# A nanobody against a heavy-metal-associated domain

A glutamate near the end of a helix marks this binding site, offering a negative charge beside a stretch of mostly nonpolar surface and the edge of a β-strand. It belongs to a heavy-metal-associated domain protein from Flavobacteriaceae, and the binder was a nanobody of 122 residues. Every structure and binding effect described here was computed, and none was measured.

Target sequence: MRTSIIIQNLKCGGCVKTIITKLAELPTISEIEINTKTSTVSFTTTNTDDALEVKAKLKALGYPSIEDANSILTKAKSFVSCASGRMK

Starting nanobody: QVQLVESGGGLVQPGGSLRLSCAASGFSEQLLSMGWYRQAPGKQRELVARFDIDGETRYADSVKGRFTISGDNAKNTVYLQMNSLKPEDTAVYYCNAGYIRFGPTIRVKNYWGQGTQVTVSS

Co-folded model of the target and the binder:
């Protein structure tokens, strides 16, 4: 079962590393793809509850879907996540 | 073809120790991360310990201070040293490795081992 989410705030390669690292921790998803030109995150799950978990995790990391509200806080979270991926 | 082979599981008394090994072979893509997950009967599979290509490690709160993840790059092997084992650590332990391919789309594929049983009981 393949899901694609167009996300907001995707700006740099460090952001991609953060997203991939955090999503790869989830044992319920596989085959993660990120298209940086379209800001699209694609992944395979067995059910919709697992897909909703991924959507929620992306939002918590500062990458809400295009359908979700984008606040000053989520923009700030995505900036911090991007900087953290670089500062290791 | 990517293969992950776990070993080192078994039966041990509370307070004992085990060392799990996971040997990876058959891959040509860049390693993103490796780690250990576990699944007890009737429960969801959960993270135990994981590290990424930058050397950052993560542990579940329930094992912090007792379990140590380490690796041997020359052997493409990851280890989990489990000390001070408790009955609640009883589970099937699975090795996981994620591999990344860069390009116009960035792809990650996760691979799982077959699992090794760890049983902690008196």

Residues are numbered sequentially along each chain, without an antibody numbering scheme. In the starting model, the nanobody's CDR3 lay along the target strand, where I106 and V108 made backbone hydrogen bonds to target I34 and I32. Framework residues Y37, R45 and W112 rested against target P27, while Y37 and the CDR2 residue R58 engaged the glutamate, E25. Each candidate was made from the running best and compared with it. All mutations were in the nanobody.

## 1. D52T

D52, in CDR2, only grazed T21 on the target helix. Replacing it with threonine was predicted to weaken binding, and the starting design remained the running best.

The candidate could not be placed on the target with confidence. So light an original contact does not explain the loss.

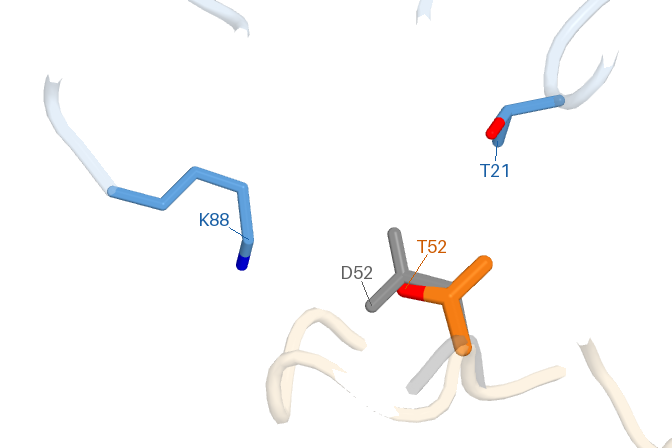
D52T near target T21 and K88, with the variant laid onto the earlier pose, the old side chain in gray, the new one in orange and target residues in blue. Each close-up shows one of several predicted models, with close polar atoms joined by dashes; the discussion ignores those that don't recur across predictions.

## 2. D54E

D54, also in CDR2, formed a salt bridge with target K17. Glutamate keeps the charge and adds a methylene group. The predicted effect was negative, and the mutation was dropped.

No reliable pose emerged. The salt bridge may have depended on aspartate's shorter reach, or the loop may have favored its shape. Conserving charge does not necessarily conserve geometry.

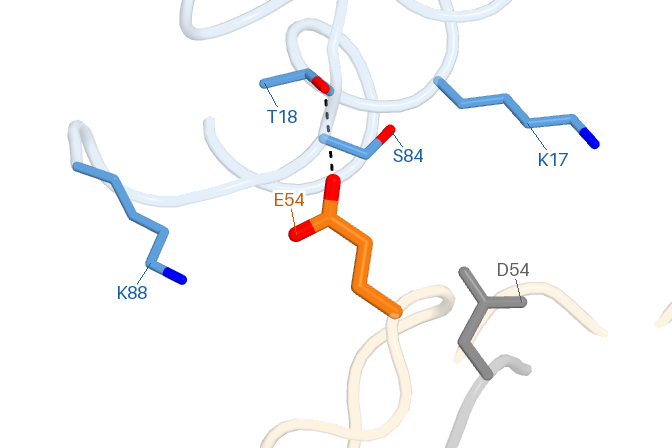
D54E with target K17, T18, S84 and K88.

## 3. I100M

I100, in CDR3, brushed against target I20. Methionine, which is longer and unbranched, was predicted to destabilize the complex and was not kept.

The model gave no dependable arrangement of the two proteins. Possibly a compact, branched side chain supported the loop better than a flexible one.

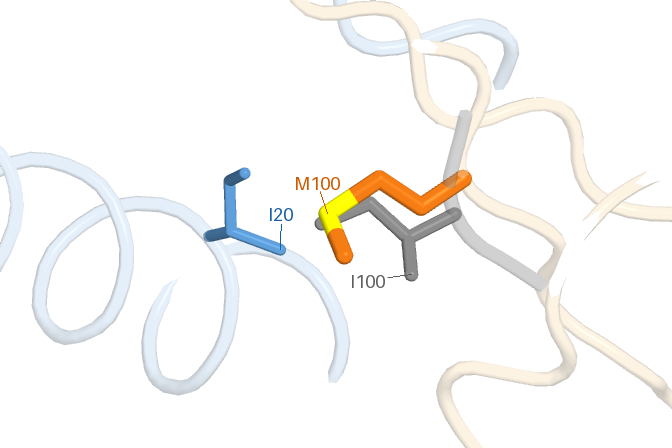
I100M beside target I20.

## 4. E56D

E56, in CDR2, lay against target K88 and formed a salt bridge with it. Shortening it to aspartate left predicted binding essentially unchanged, so the running best stood.

D56 made only glancing contact with K88, while nanobody R50 settled against target E25. Either that gain offset the loss, or the bridge to the target's terminal, probably mobile, lysine was worth little.

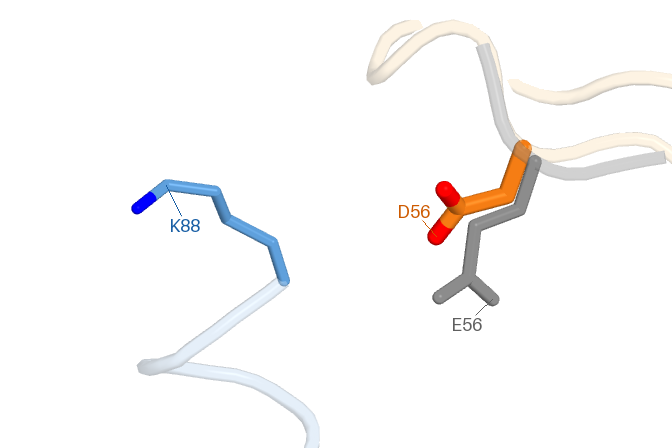
E56D beside target K88.

## 5. R107S

R107, in CDR3, rested on target E33 and paired with its charge. With serine here, the nanobody was predicted to bind far more weakly, and arginine stayed.

The binding mode became uncertain. The target strand displays the acidic E31 and E33 on the same face, and a long, positive side chain suits that surface. Serine probably lacked both the reach and the charge.

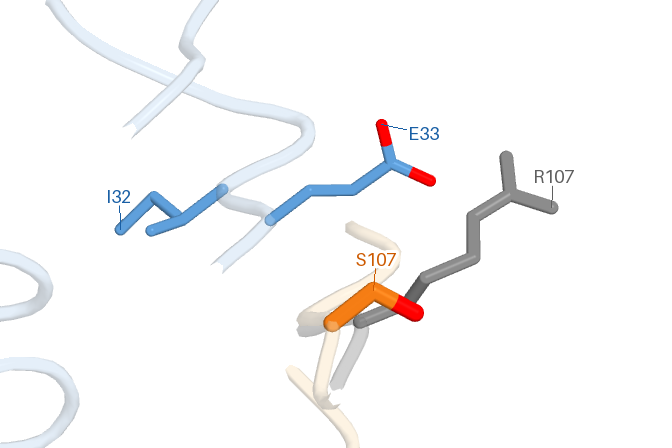
R107S with target I32 and E33.

## 6. G98A

G98, near the start of CDR3, had no lasting contact with the target. Alanine adds a methyl group and restricts the backbone. The mutation was predicted to stabilize the complex, and this candidate became the running best.

A98 lightly touched target A24. Nanobody I100 now packed against target I20, and R50 against target E25, although K109 lost its packing on target E31. The methyl may have filled a small gap or steadied the base of the loop.

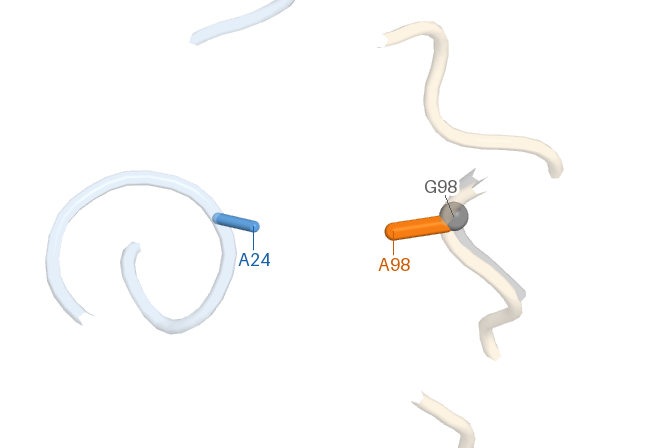
G98A beside target A24.

## 7. D52G

In the running best, D52 skimmed target K17 and T21. Removing its side chain was expected to hurt binding, and the mutation was set aside.

G52 had no steady contact, and nanobody D54 lost its salt bridge to target K17. New contacts from CDR3 residue T105 to target E33 and I34 evidently did not compensate. Glycine may have loosened CDR2, although flexibility would not account for the earlier result with threonine.

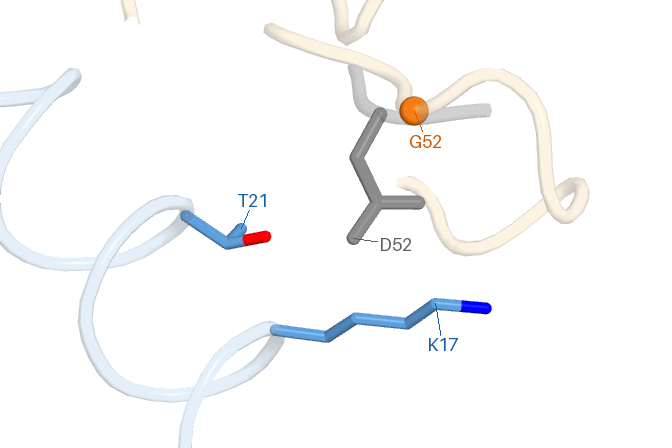
D52G with target K17 and T21.

## 8. V108L

V108, in CDR3, packed against target I20 while its backbone hydrogen-bonded to target I32. Leucine is one carbon larger and branches farther from the backbone. The predicted effect was strongly negative, so valine was retained.

No trustworthy pose was found. Valine favors an extended strand, and the backbone pairing probably left its side chain little room against the helix. Leucine may have fitted that space poorly.

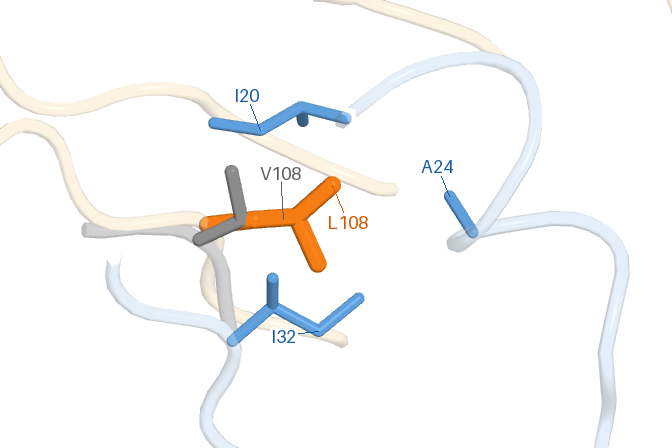
V108L among target I20, A24 and I32.

## 9. I106A

I106, in the same CDR3 segment, covered target V16 and paired through its backbone with target I34. Trimming it to alanine was predicted to destabilize the complex greatly, and the running best was unchanged.

This candidate also lacked a convincing pose. Alanine can make the same backbone hydrogen bonds, so the likely costs were lost hydrophobic packing and a weaker preference for the strand conformation.

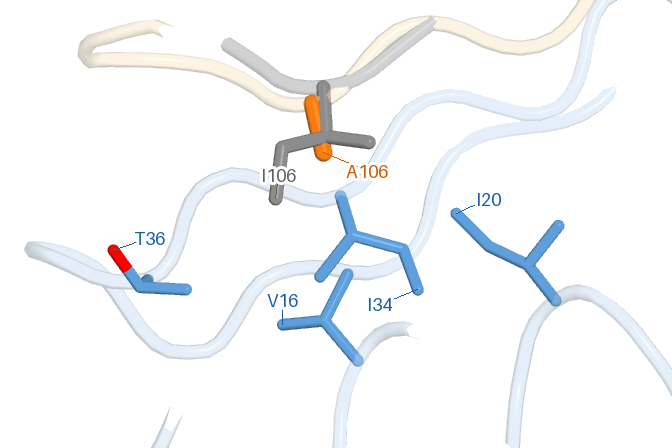
I106A among target V16, I20, I34 and T36.

## 10. N110M

N110, toward the end of CDR3, made only faint contact with target A24, I29 and I32. With methionine in its place, the nanobody was predicted to bind more tightly. The new running best carried G98A+N110M.

M110 packed along target I29, S30, E31 and I32, and its backbone hydrogen-bonded to that of S30. Nanobody T105 gained a hydrogen bond to target E33, while R107 moved its salt bridge from E33 to E31. A flexible, nonpolar side chain probably suited the surface around the two isoleucines, allowing the strand pairing to extend.

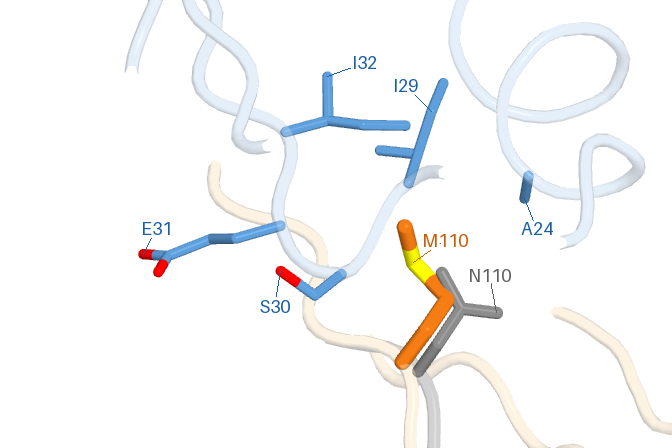
N110M with target A24, I29, S30, E31 and I32.

## 11. M110Q

M110, which lay along target I29 through I32, was changed to glutamine, a polar residue of similar length. This was expected to hurt binding, and methionine remained.

Q110 hydrogen-bonded to the backbone of target I29 but lost both the packing and the backbone bond to S30. Nanobody T105 lost contacts with target E33 and N35, and R107 returned to E33. Since both asparagine and glutamine fared worse than methionine, nonpolar character seems to have mattered beyond length alone.

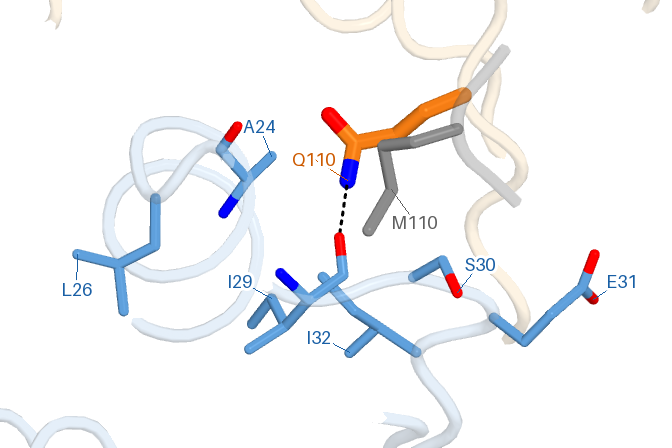
M110Q with target A24, L26 and I29 through I32.

## 12. D52I

D52, still only just in contact with target T21, was replaced by isoleucine. The predicted effect was about neutral, and the mutation was not adopted.

I52 packed against T21, and framework L47 reached target E25. However, nanobody L32 lost its packing on target I20, and contacts around target E31 were rearranged. Gains and losses may have cancelled. A negative charge was apparently dispensable in this background, but the contacts do not explain why isoleucine was tolerated when threonine had not been.

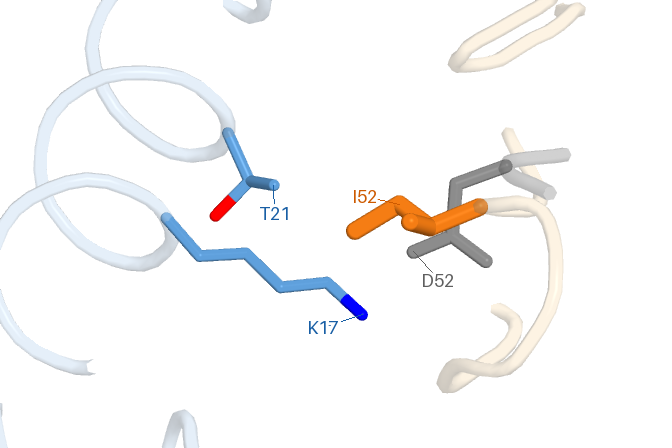
D52I with target K17 and T21.

## 13. R50Q

R50, in CDR2, hydrogen-bonded to the backbone of target T21 and lay against E25. Glutamine was predicted to make binding much weaker and was discarded.

Q50 still hydrogen-bonded to T21, but the pose shifted. Nanobody Y37 exchanged its backbone partner from target E25 to T21 and left P27, while R58 lost its salt bridge to E25. Arginine's length and positive charge may have helped to hold the nanobody in position around the glutamate.

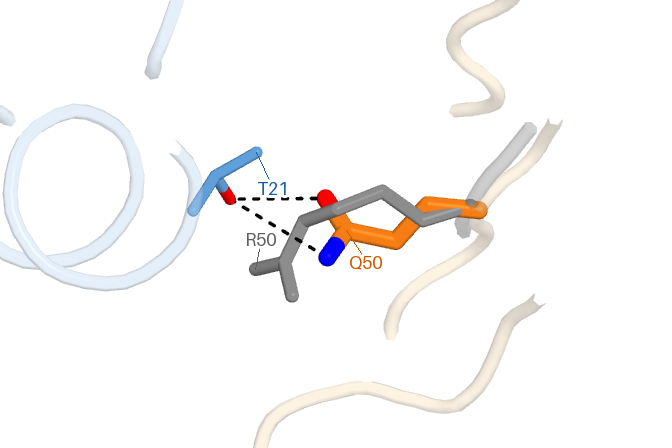
R50Q beside target T21, with the old binder laid onto the new pose.

## 14. S33D

S33, in CDR1, just reached target A24. Aspartate was expected to hurt binding severely, so serine stayed.

D33 grazed target T21 instead. Nanobody R50 lost its packing on target E25, Y37 gained a hydrogen bond to the backbone of target A24, and R107 switched from target E31 to E33. The new carboxylate may have been costly to bury against the helix, or may have drawn R50 away from the glutamate.

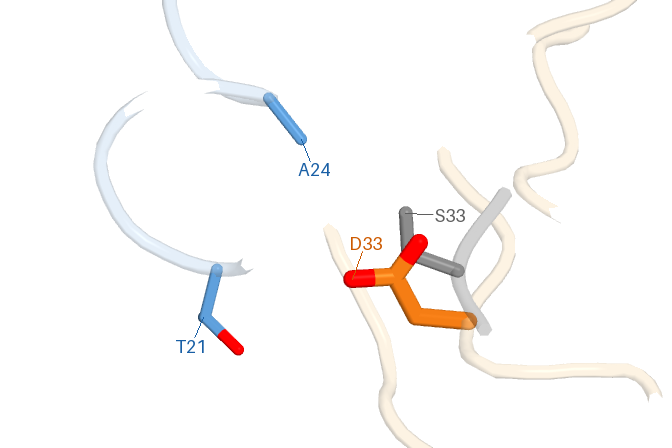
S33D with target T21 and A24.

## 15. R50T

R50, with its contacts to target T21 and E25, was next changed to threonine. The predicted effect was negative, and arginine was again retained.

T50 had no persistent contact with the target. Nanobody L32 lost its packing on target I20, and T105 lost its hold on target E33. Both shorter, neutral replacements thus pointed to a preference for arginine. Glutamine may have cost more because it was accompanied by a displaced pose.

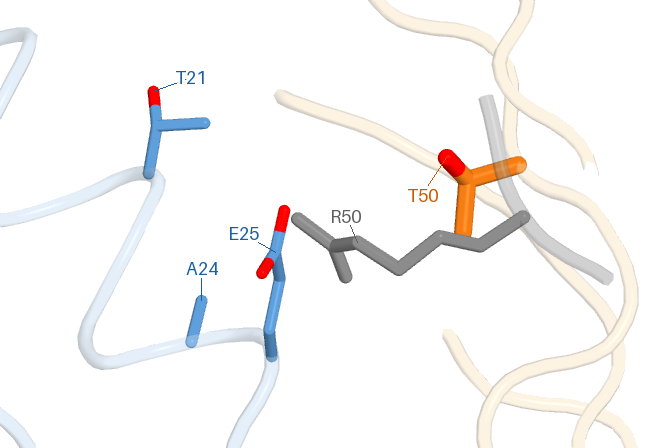
R50T with target T21, A24 and E25.

## 16. I100V

In the running best, I100 touched target I20 only lightly. Valine keeps the branch next to the backbone but is one carbon smaller. The mutation was predicted to stabilize the complex and was carried forward.

V100 remained in marginal contact with I20. Nanobody V108 gained packing on target I32, while R107 gave up its salt bridge to target E31. The benefit was probably indirect, with the smaller residue letting CDR3 settle against the strand. That reading also fits the poorer result with the longer methionine.

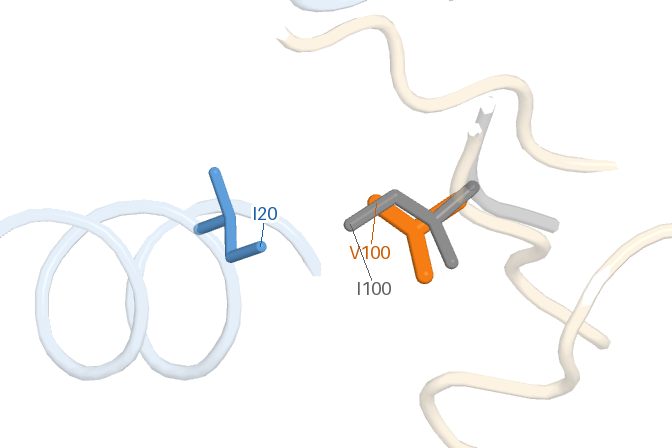
I100V beside target I20.

## The resulting design

The best design overall carried G98A+I100V+N110M, all in CDR3. It was predicted to bind far more tightly than the starting nanobody, and its interface was modelled with confidence.

Final nanobody: QVQLVESGGGLVQPGGSLRLSCAASGFSEQLLSMGWYRQAPGKQRELVARFDIDGETRYADSVKGRFTISGDNAKNTVYLQMNSLKPEDTAVYYCNAAYVRFGPTIRVKMYWGQGTQVTVSS

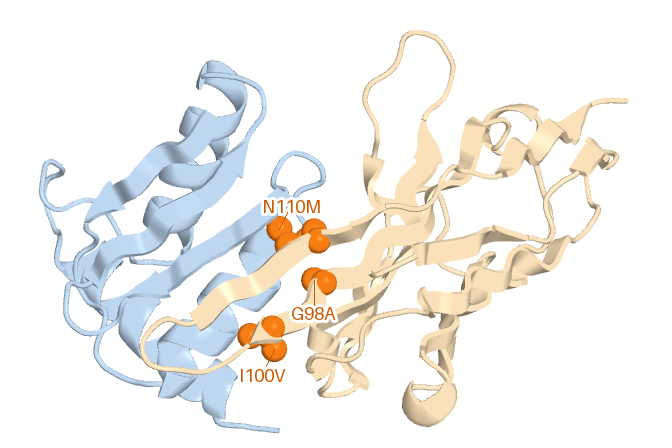
The final complex, with the target in pale blue, the nanobody in pale orange and the side chains that differ from the start as orange spheres.

## What the target favors in a binder

The predictions favor a CDR3 that pairs with the target strand, through backbone bonds from nanobody I106, V108 and M110 to target I34, I32 and S30. Its side chains should be nonpolar and well matched in size: isoleucine at 106 over target V16, valine at 108 against target I20 and I32, and methionine at 110 along target I29 through I32. Alanine at 98 and valine at 100 appear to support this arrangement with little direct contact.

Around that core, the models favor arginine at 107 for the acidic strand, arginine at 50 beside target E25, and aspartate at 54 for target K17. Nanobody L32 on target I20, R58 on E25, and Y37, R45 and W112 around P27 complete the modelled interface, though none of these was varied. Position 56 accepted either acidic residue, and position 52 accepted isoleucine but not threonine or glycine.

The predictions argue against shrinking nanobody residue 106, lengthening 54, 100 or 108, placing a polar amide at 110, putting a short neutral residue at 50 or 107, or introducing a negative charge at 33.